The target is translation initiation factor IF-3 from the Terrabacteria group.

Target sequence: MEVRHIKQPTRGNNTNNKDNALVNEGITARELLVIDDQGEKLGIIKLQQALKEARDRELDLVVVSPDSKPVVAKIMNYSKFRYDQQRKLREQKKNQHVVDIKEIRLSPTIGQHDIETKANQAMKFIEKGDKVKITLRFRGRMIVHSQQGYAVVNGFIEKLGDTIVIESPAKMEGRQLIATIAPKAK

Starting binder sequence: SDRELIRAFHEQAAYILATDFPTSEPIDREVGELRALAERVRDLLPPIALNLPLEEAEARRERVRRRERQ

Predicted starting complex, target first:
Amino acid sequence: MEVRHIKQPTRGNNTNNKDNALVNEGITARELLVIDDQGEKLGIIKLQQALKEARDRELDLVVVSPDSKPVVAKIMNYSKFRYDQQRKLREQKKNQHVVDIKEIRLSPTIGQHDIETKANQAMKFIEKGDKVKITLRFRGRMIVHSQQGYAVVNGFIEKLGDTIVIESPAKMEGRQLIATIAPKAK
Amino acid sequence: SDRELIRAFHEQAAYILATDFPTSEPIDREVGELRALAERVRDLLPPIALNLPLEEAEARRERVRRRERQ
């Protein structure tokens, strides 16, 4: 009589791929460092005992750090935690400045005066909190000399100094180089 | 690698939660490192998986700060 004994499904809702490996019966770690609902350490205890501790409090056992040794879990109201997270995201979006992406176009043959003019323009956008998309389009045979295009874009970015962060470095897409820069976070 | 970054983030969170800090300066430093790791893994984790370790570490820091003031 082999392994085919009838273990038809304990219909564990916790078998869903997306949400339950880190909560209650979905947890597979054998032992866990457990923090109780008051923030006190219960120490390293076995999963079954940790589940009992959560159940006795009418709360959930939630893995905080799945890839650590030991795995750390917290006893908490998981539904409330998820609700509070969703609410925080809504409030952040409600008050969020809408970030525009302004385009600055360069050419492989751009002169120094035009570089300075466009750099000043880019800095003004950055000061307003906008991102800047820098594009450099190759015309005709110029694409054969893509190294010159990279030098222009990277030199432009260097000219902006340390007030910016490179969100996407210069990359060839079709017949143009595209880079994206953003303001430094405060 | 991405996997190594995620592991580092979780190990740092576990360290903060497992350690008894007598004063706030050490835990302030360790939480700062956790936040730096969080920025590096922000796009590798769902928001809940990122925020849960961060919020628990912050709560522990606040408990240490309250004890220090007493």
């Amino acid at each position: 009589m082999e392994v085919r004994h009838i273990k038809q499904p304990t219909r564990g809702n916790n078998t869903n791929n997306k949400d339950n490996a880190l909560v209650n019966e979905g947890i597979t770690a054998r032992e866990l460092l457990v923090i109780d609902d008051q923030g006190e350490k219960l120490g390293i205890i076995k999963l079954q005992q940790a589940l009992k501790e959560a159940r006795d409090r009418e709360l959930d056992l939630v893995v905080v750090s799945p890839d650590s040794k030991p795995v750390v879990a917290k006893i908490m109201n998981y539904s409330k935690f998820r609700y509070d997270q969703q609410r925080k995201l809504r409030e952040q979006k409600k008050n969020q400045h809408v970030v525009d992406i302004k385009e600055i176009r360069l050419s492989p043959t751009i002169g120094q005066h035009d570089i300075e003019t466009k750099a000043n323009q880019a800095m003004k956008f950055i000061e307003k909190g906008d991102k800047v998309k820098i594009t450099l389009r190759f015309r005709g045979r110029m694409i054969v000399h893509s190294q010159q295009g990279y030098a222009v874009v990277n030199g432009f970015i260097e000219k902006l100094g340390d007030t910016i962060v490179i969100e996407s470095p210069a990359k060839m897409e079709g017949r143009q180089l595209i880079a994206t820069i953003a303001p430094k976070a405060k | 690698s991405d996997r190594e970054l995620i592991r580092a983030f979780h190990e740092q969170a576990a360290y903060i939660l497992a350690t008894d800090f007598p004063t706030s300066e050490p835990i302030d430093r360790e939480v700062g490192e956790l936040r730096a790791l969080a920025e590096r893994v922000r796009d590798l984790l769902p928001p809940i998986a990122l925020n849960l370790p961060l919020e628990e570490a912050e709560a522990r820091r606040e408990r240490v700060r309250r004890r220090e003031r007493q």

Every complex here is a computed model, and every binding outcome is a prediction rather than a measurement.

The first mutant combines E11Q in the binder's helix 1 with E55Q in helix 3, and is predicted to bind more tightly than the starting design. Q11 does what the glutamate did, resting against target S68 and hydrogen bonding to the K69 backbone. Position 55 gives up a hydrogen bond to target Q85 and a salt bridge with K88, and lies against F81 instead. A neutral amide may suit that aromatic neighbor better than a charge, but this pair cannot tell us which change matters. Both are carried forward as the current lead.

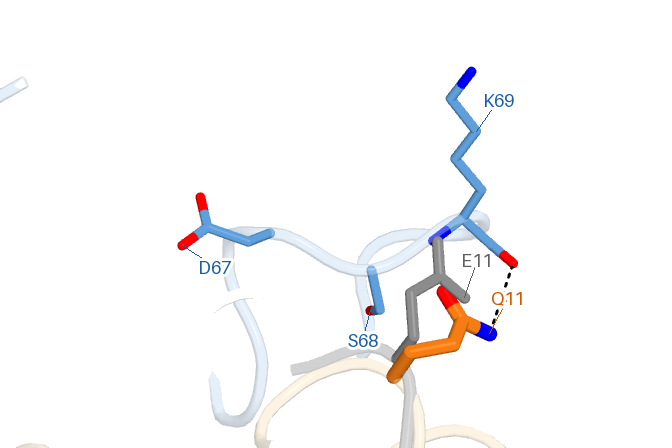
E11Q beside target D67, S68 and K69, with the old side chain in gray, the new one in orange and target residues in blue. Only one of the repeated predictions is pictured each time, with dashes for its possible hydrogen bonds; the description keeps to bonds found in a majority of the models.

A14L, in helix 1, is predicted to bind more weakly. The alanine only grazes target S65, S68, P70 and V72, whereas leucine presses against the last three. Other contacts also shift: binder I6 meets target D67, binder I48 trades target R82 for D19 and Y78, and binder P47 and N51 lose their packing against target L89 and Q85. The extra bulk probably changes how the whole binder sits, and A14 stays.

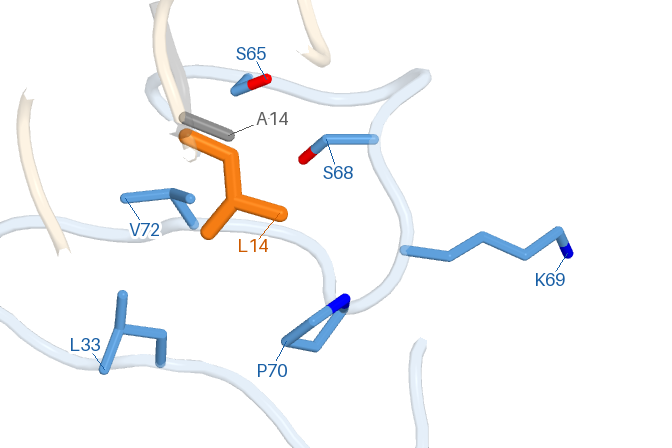
A14L among target S65, S68, P70 and V72.

With P53A, in helix 3, the binder is predicted to bind more tightly. The contacts do not explain it, since alanine makes less contact with target V64 than proline did, and binder P47 loses touch with target L89. Proline lacks the backbone NH used in helical hydrogen bonding, so alanine may simply make a better helix here. This mutant becomes the current lead.

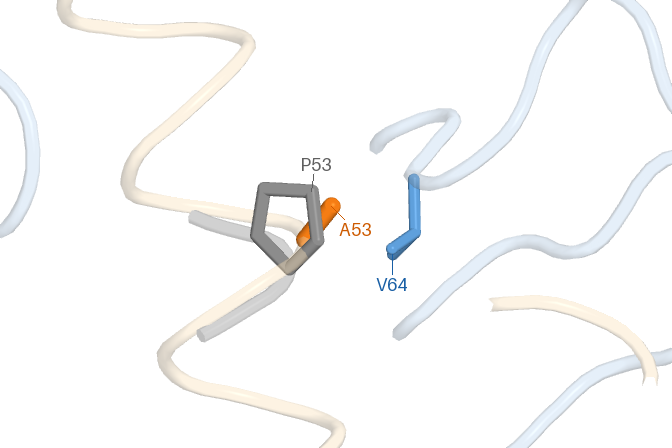
P53A next to target V64.

Pairing A18R in helix 1 with L44A in helix 2 gives a mutant predicted to bind more weakly, and neither change is kept. R18 preserves the backbone hydrogen bond to target K41, and position 44 has no lasting target contact either way, but binder Q11 loses its bond to the target K69 backbone. Arginine may be unwelcome near the target's lysines, or removing the leucine may loosen the binder's fold.

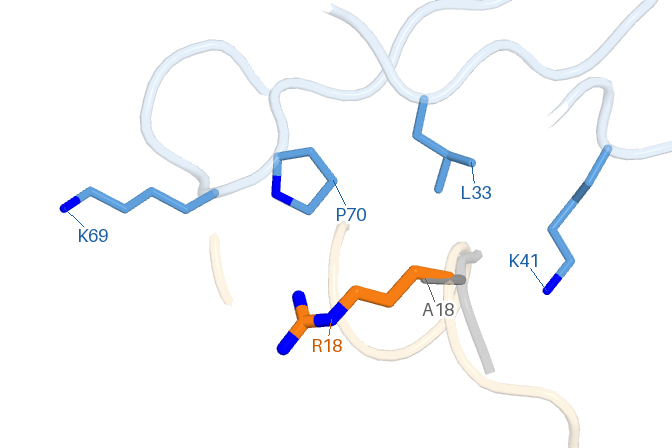
A18R with target L33, K41, K69 and P70.

A18Y together with L52A, in helix 3, is predicted to bind far more weakly. The model no longer places the binder reliably, so there are no new contacts to read. In the current lead, L52 nestles against target V64, M76 and F81, a hydrophobic patch that alanine would leave largely uncovered. That is a plausible cause, although the bulky tyrosine could also contribute. Neither change goes forward.

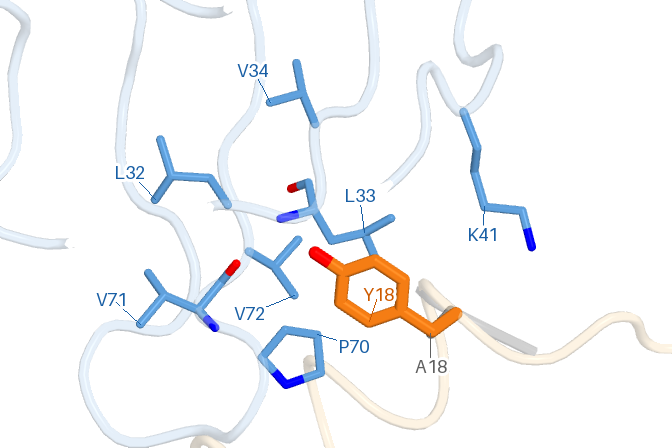
A18Y laid onto the earlier design's pose, near target L33, K41, P70 and V72.

The mutant carrying A14V and, in helix 3, I48R is also predicted to bind far more weakly, again without a trustworthy arrangement of the two chains. I48 normally lies against target F81, R82 and Q85, so arginine would bring a positive charge up to R82. Valine, meanwhile, adds bulk where leucine was unfavorable and is a poorer helix former than alanine. Either change could be responsible, and both are dropped.

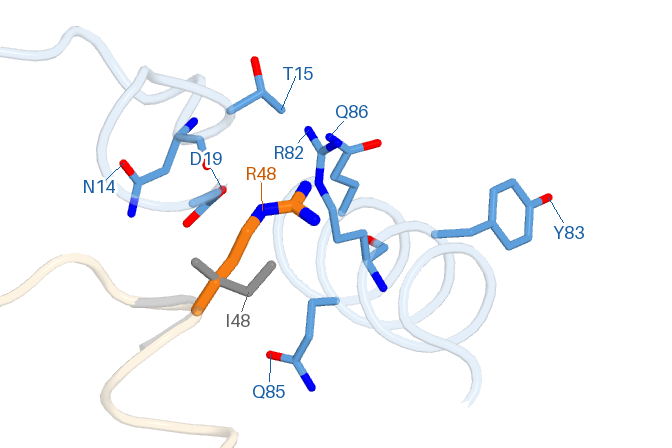
I48R superimposed on the earlier design's pose, with target D19, R82, Q85 and Q86.

A36R is predicted to bind about as tightly as the current lead. Neither side chain makes a persistent target contact from this helix 2 position, which fits the neutral result. The alanine is retained.

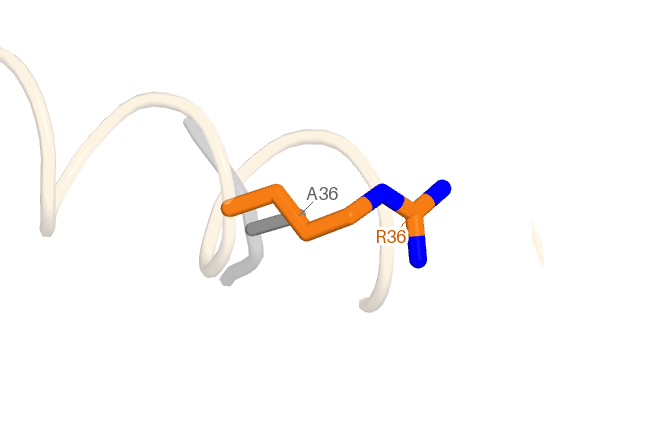
A36R, with no target residue close enough to draw.

E56Q, in helix 3, is predicted to bind far more weakly. The glutamate lies against target V64 and K74 and forms a salt bridge with the lysine; with glutamine, the binder's placement becomes uncertain. Since the two side chains are nearly the same size and shape, the negative charge facing K74 is probably what counts. E56 stays.

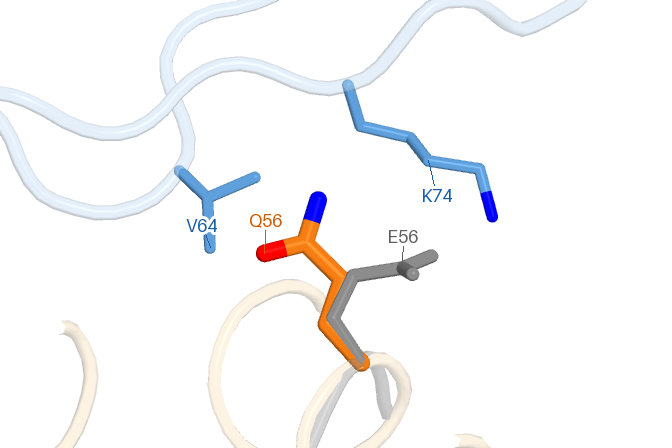
E56Q overlaid on the earlier design's pose, beside target V64 and K74.

H10T, in helix 1, leaves predicted binding essentially unchanged. Histidine lies along target S65, P66 and D67 and hydrogen bonds to D67; threonine keeps the P66 contact and makes a backbone hydrogen bond with S65. Elsewhere, binder R60 gains a bond to the target G39 backbone, while binder Q11 slips off target S68. The gains and losses seem to cancel, and the change is not adopted.

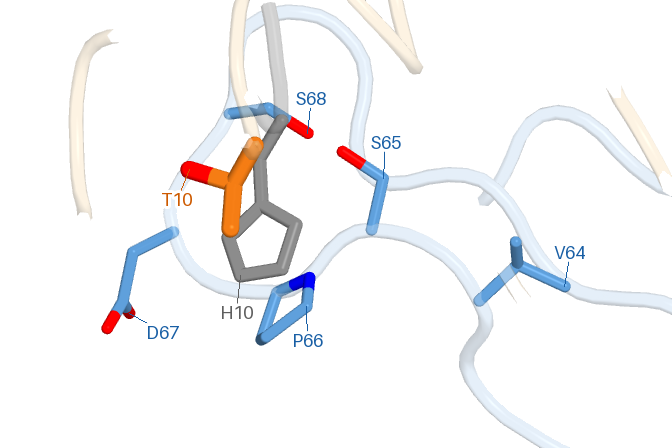
H10T alongside target S65, P66, D67 and S68.

I48L is predicted to bind about as well as the current lead. Leucine covers the same target residues, F81, R82 and Q85, suggesting that this site accepts either branching pattern in a hydrophobic side chain of this size. I48 remains.

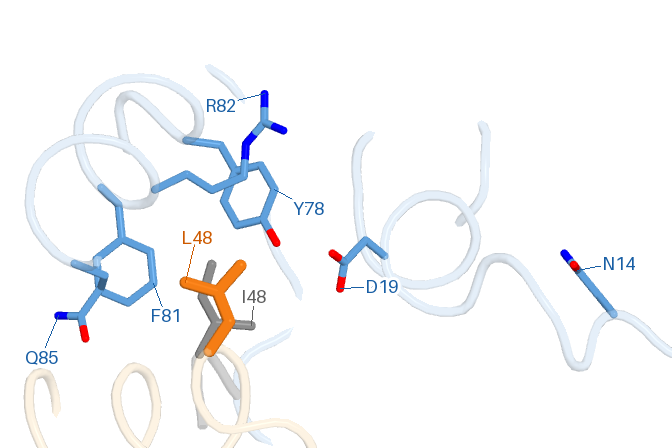
I48L with target Y78, F81, R82 and Q85.

D20W, in the loop after helix 1, makes no clear difference to predicted binding. The aspartate's salt bridge with target K41 disappears, and tryptophan only brushes that lysine. This ion pair therefore looks dispensable, unlike the one at binder E56. The current lead keeps D20.

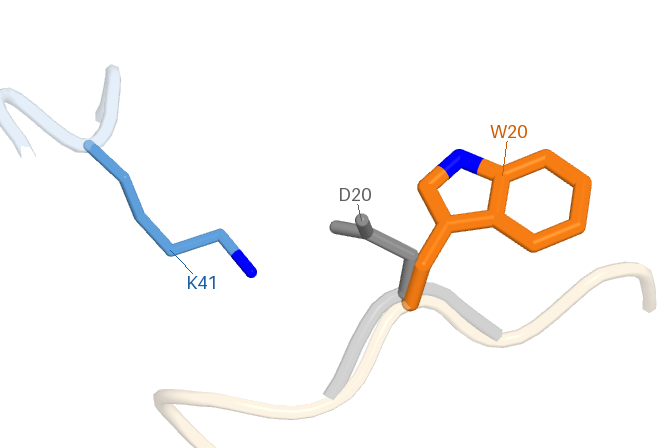
D20W next to target K41.

For T19Q, in the same loop, predicted binding is about level with the current lead. Threonine and glutamine both make only glancing contact with target K41, so the longer side chain apparently finds nothing new to hold. It is not taken up.

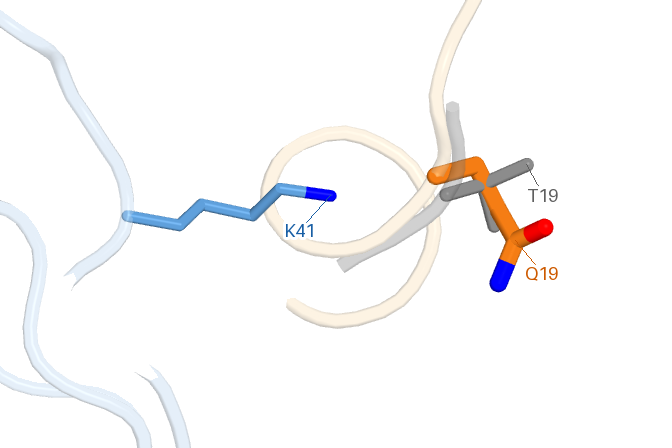
T19Q near target K41.

R7F, in helix 1, is predicted to bind neither more tightly nor more weakly to any clear degree. Phenylalanine leans on target D67, which arginine scarcely reaches, but binder H10 loses its own packing against that residue. One contact seems merely to replace another, and R7 stays.

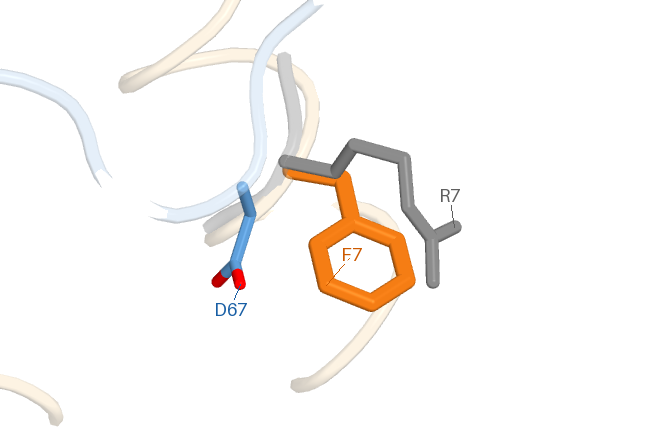
R7F beside target D67.

Combining I48T and N51K in helix 3 gives a mutant predicted to bind far more weakly. Threonine still touches target F81 and R82 but loses Q85, and offers less hydrophobic surface than isoleucine. Lysine gives up the asparagine's hydrogen bond and packing with target Q85, only skimming Q85 and L89. Both changes plausibly loosen the hold on this target helix, though their shares cannot be separated, and both are discarded.

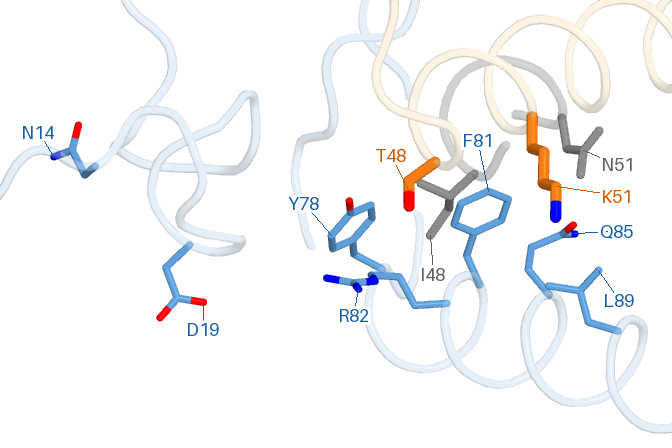
I48T and N51K facing target F81, R82, Q85 and L89.

H10Y is predicted to bind more tightly and becomes the current lead. Tyrosine rests on target S65 and P66 and gives up the histidine's contacts with D67, while binder R60 gains a hydrogen bond to the target G39 backbone and packing against K41. Threonine at position 10 also brought the G39 bond without a net benefit, so that bond alone is unlikely to be the explanation. The larger ring may fit better over S65 and P66, and the added K41 contact may help.

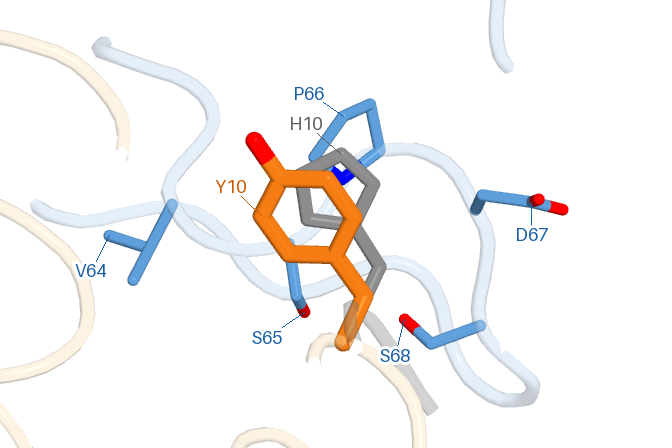
H10Y against the target stretch from V64 to S68.

I48L, now made alongside Y10, leaves predicted binding about where it was. Isoleucine here touches target F81 and R82; leucine keeps both and adds target D19 and Q85, while binder Y10 gains a backbone hydrogen bond to target S65. The extra contacts bring no clear advantage, and the isoleucine is kept.

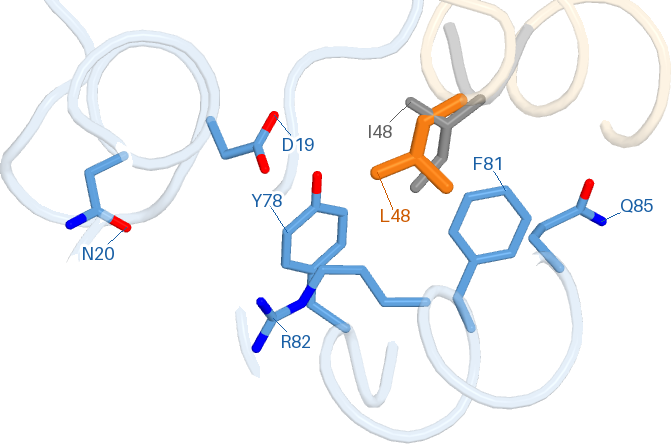
I48L in the Y10 design, with target D19, F81, R82 and Q85.

Q55E, which restores the starting residue, is predicted to bind far more weakly. Glutamine lies against target F81, whereas the glutamate mutant yields no dependable model of the complex. This isolates position 55 and suggests that E55Q contributed to the first mutant's gain, although the binder has since changed elsewhere. A charge beside F81 may cost more than a salt bridge to target K88 can repay. Q55 stays.

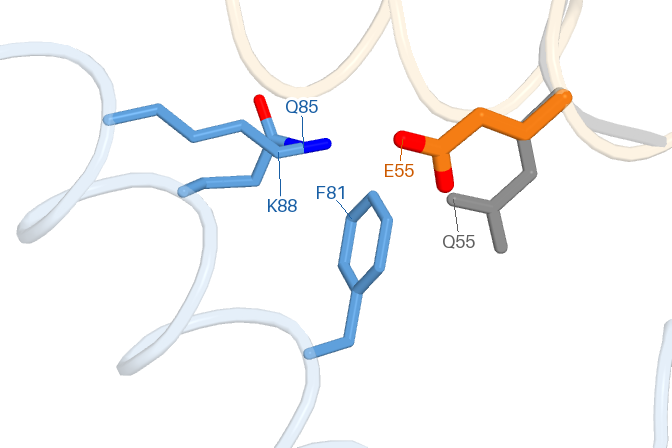
Q55E placed on the earlier design's pose, with target F81, Q85 and K88.

A18V with N51V is predicted to bind more weakly. V18 keeps the backbone hydrogen bond to target K41 and adds contact with L33, while V51 lies against target F81 and Q85 but loses the asparagine's hydrogen bond. Binder Y10 gains a backbone bond to target S65, but binder R60 lets go of target G39 and K41. The lost contacts may outweigh the new ones, or valine may sit poorly in these helices. Neither change can be singled out, and neither is kept.

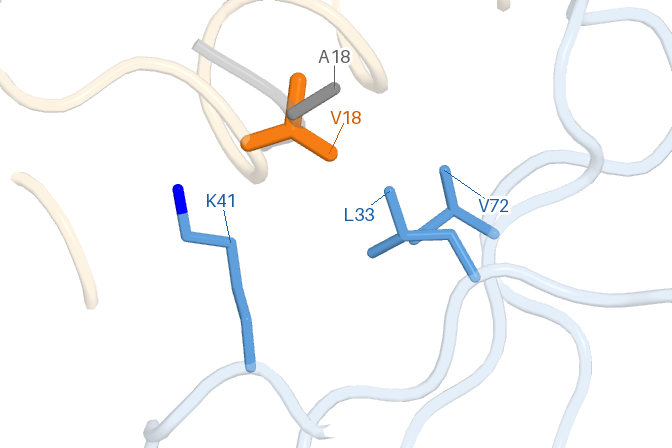
A18V among target L33, K41 and V72.

The best design carries H10Y, E11Q, P53A and E55Q, and is predicted to bind far more tightly than the starting design, with a confidently modeled interface.

Final binder sequence: SDRELIRAFYQQAAYILATDFPTSEPIDREVGELRALAERVRDLLPPIALNLALQEAEARRERVRRRERQ

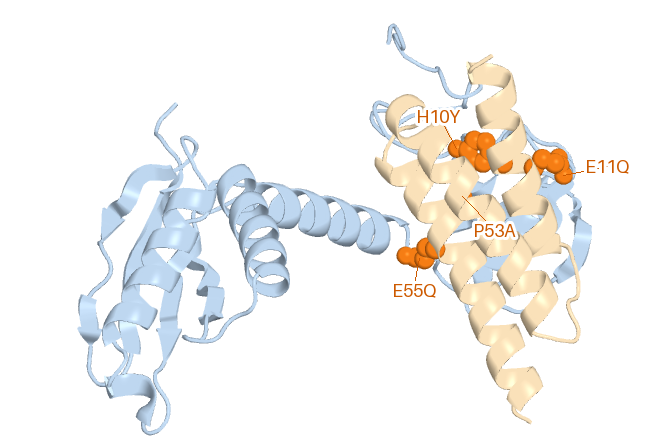
The whole final complex, with the target in pale blue, the binder in pale orange and the side chains that differ from the start as orange spheres.

The predictions favor a binder whose helix 3 covers the target's hydrophobic patch at V64, M76 and F81, with polar partners around it. The clearest preferences are a negative glutamate at binder position 56, paired with target K74, and a neutral glutamine at 55, against target F81. Alanine is preferred to proline at 53, and either isoleucine or leucine serves at 48. Leucine at 52 on the patch and asparagine at 51, bonded to target Q85, also look worth keeping, though that evidence comes from paired changes. Farther along, binder R60 and R63 engage the target loop from Q38 to K41, but neither is tested directly.

In helix 1, the models favor tyrosine at 10 over target S65 and P66, and a small alanine at 14. Binder Q11 bonds to the target K69 backbone, binder L17 covers target I35 and V72, and the backbone of binder residues 17 to 19 holds target K41. Alanine is the safest choice at 18, although larger residues appear there only with a second change. The changes tried at 7, 19, 20 and 36 make little difference. The predictions argue against neutralizing E56, restoring the charge at 55 or crowding position 14, and, less certainly, against shrinking L52 or making position 48 polar.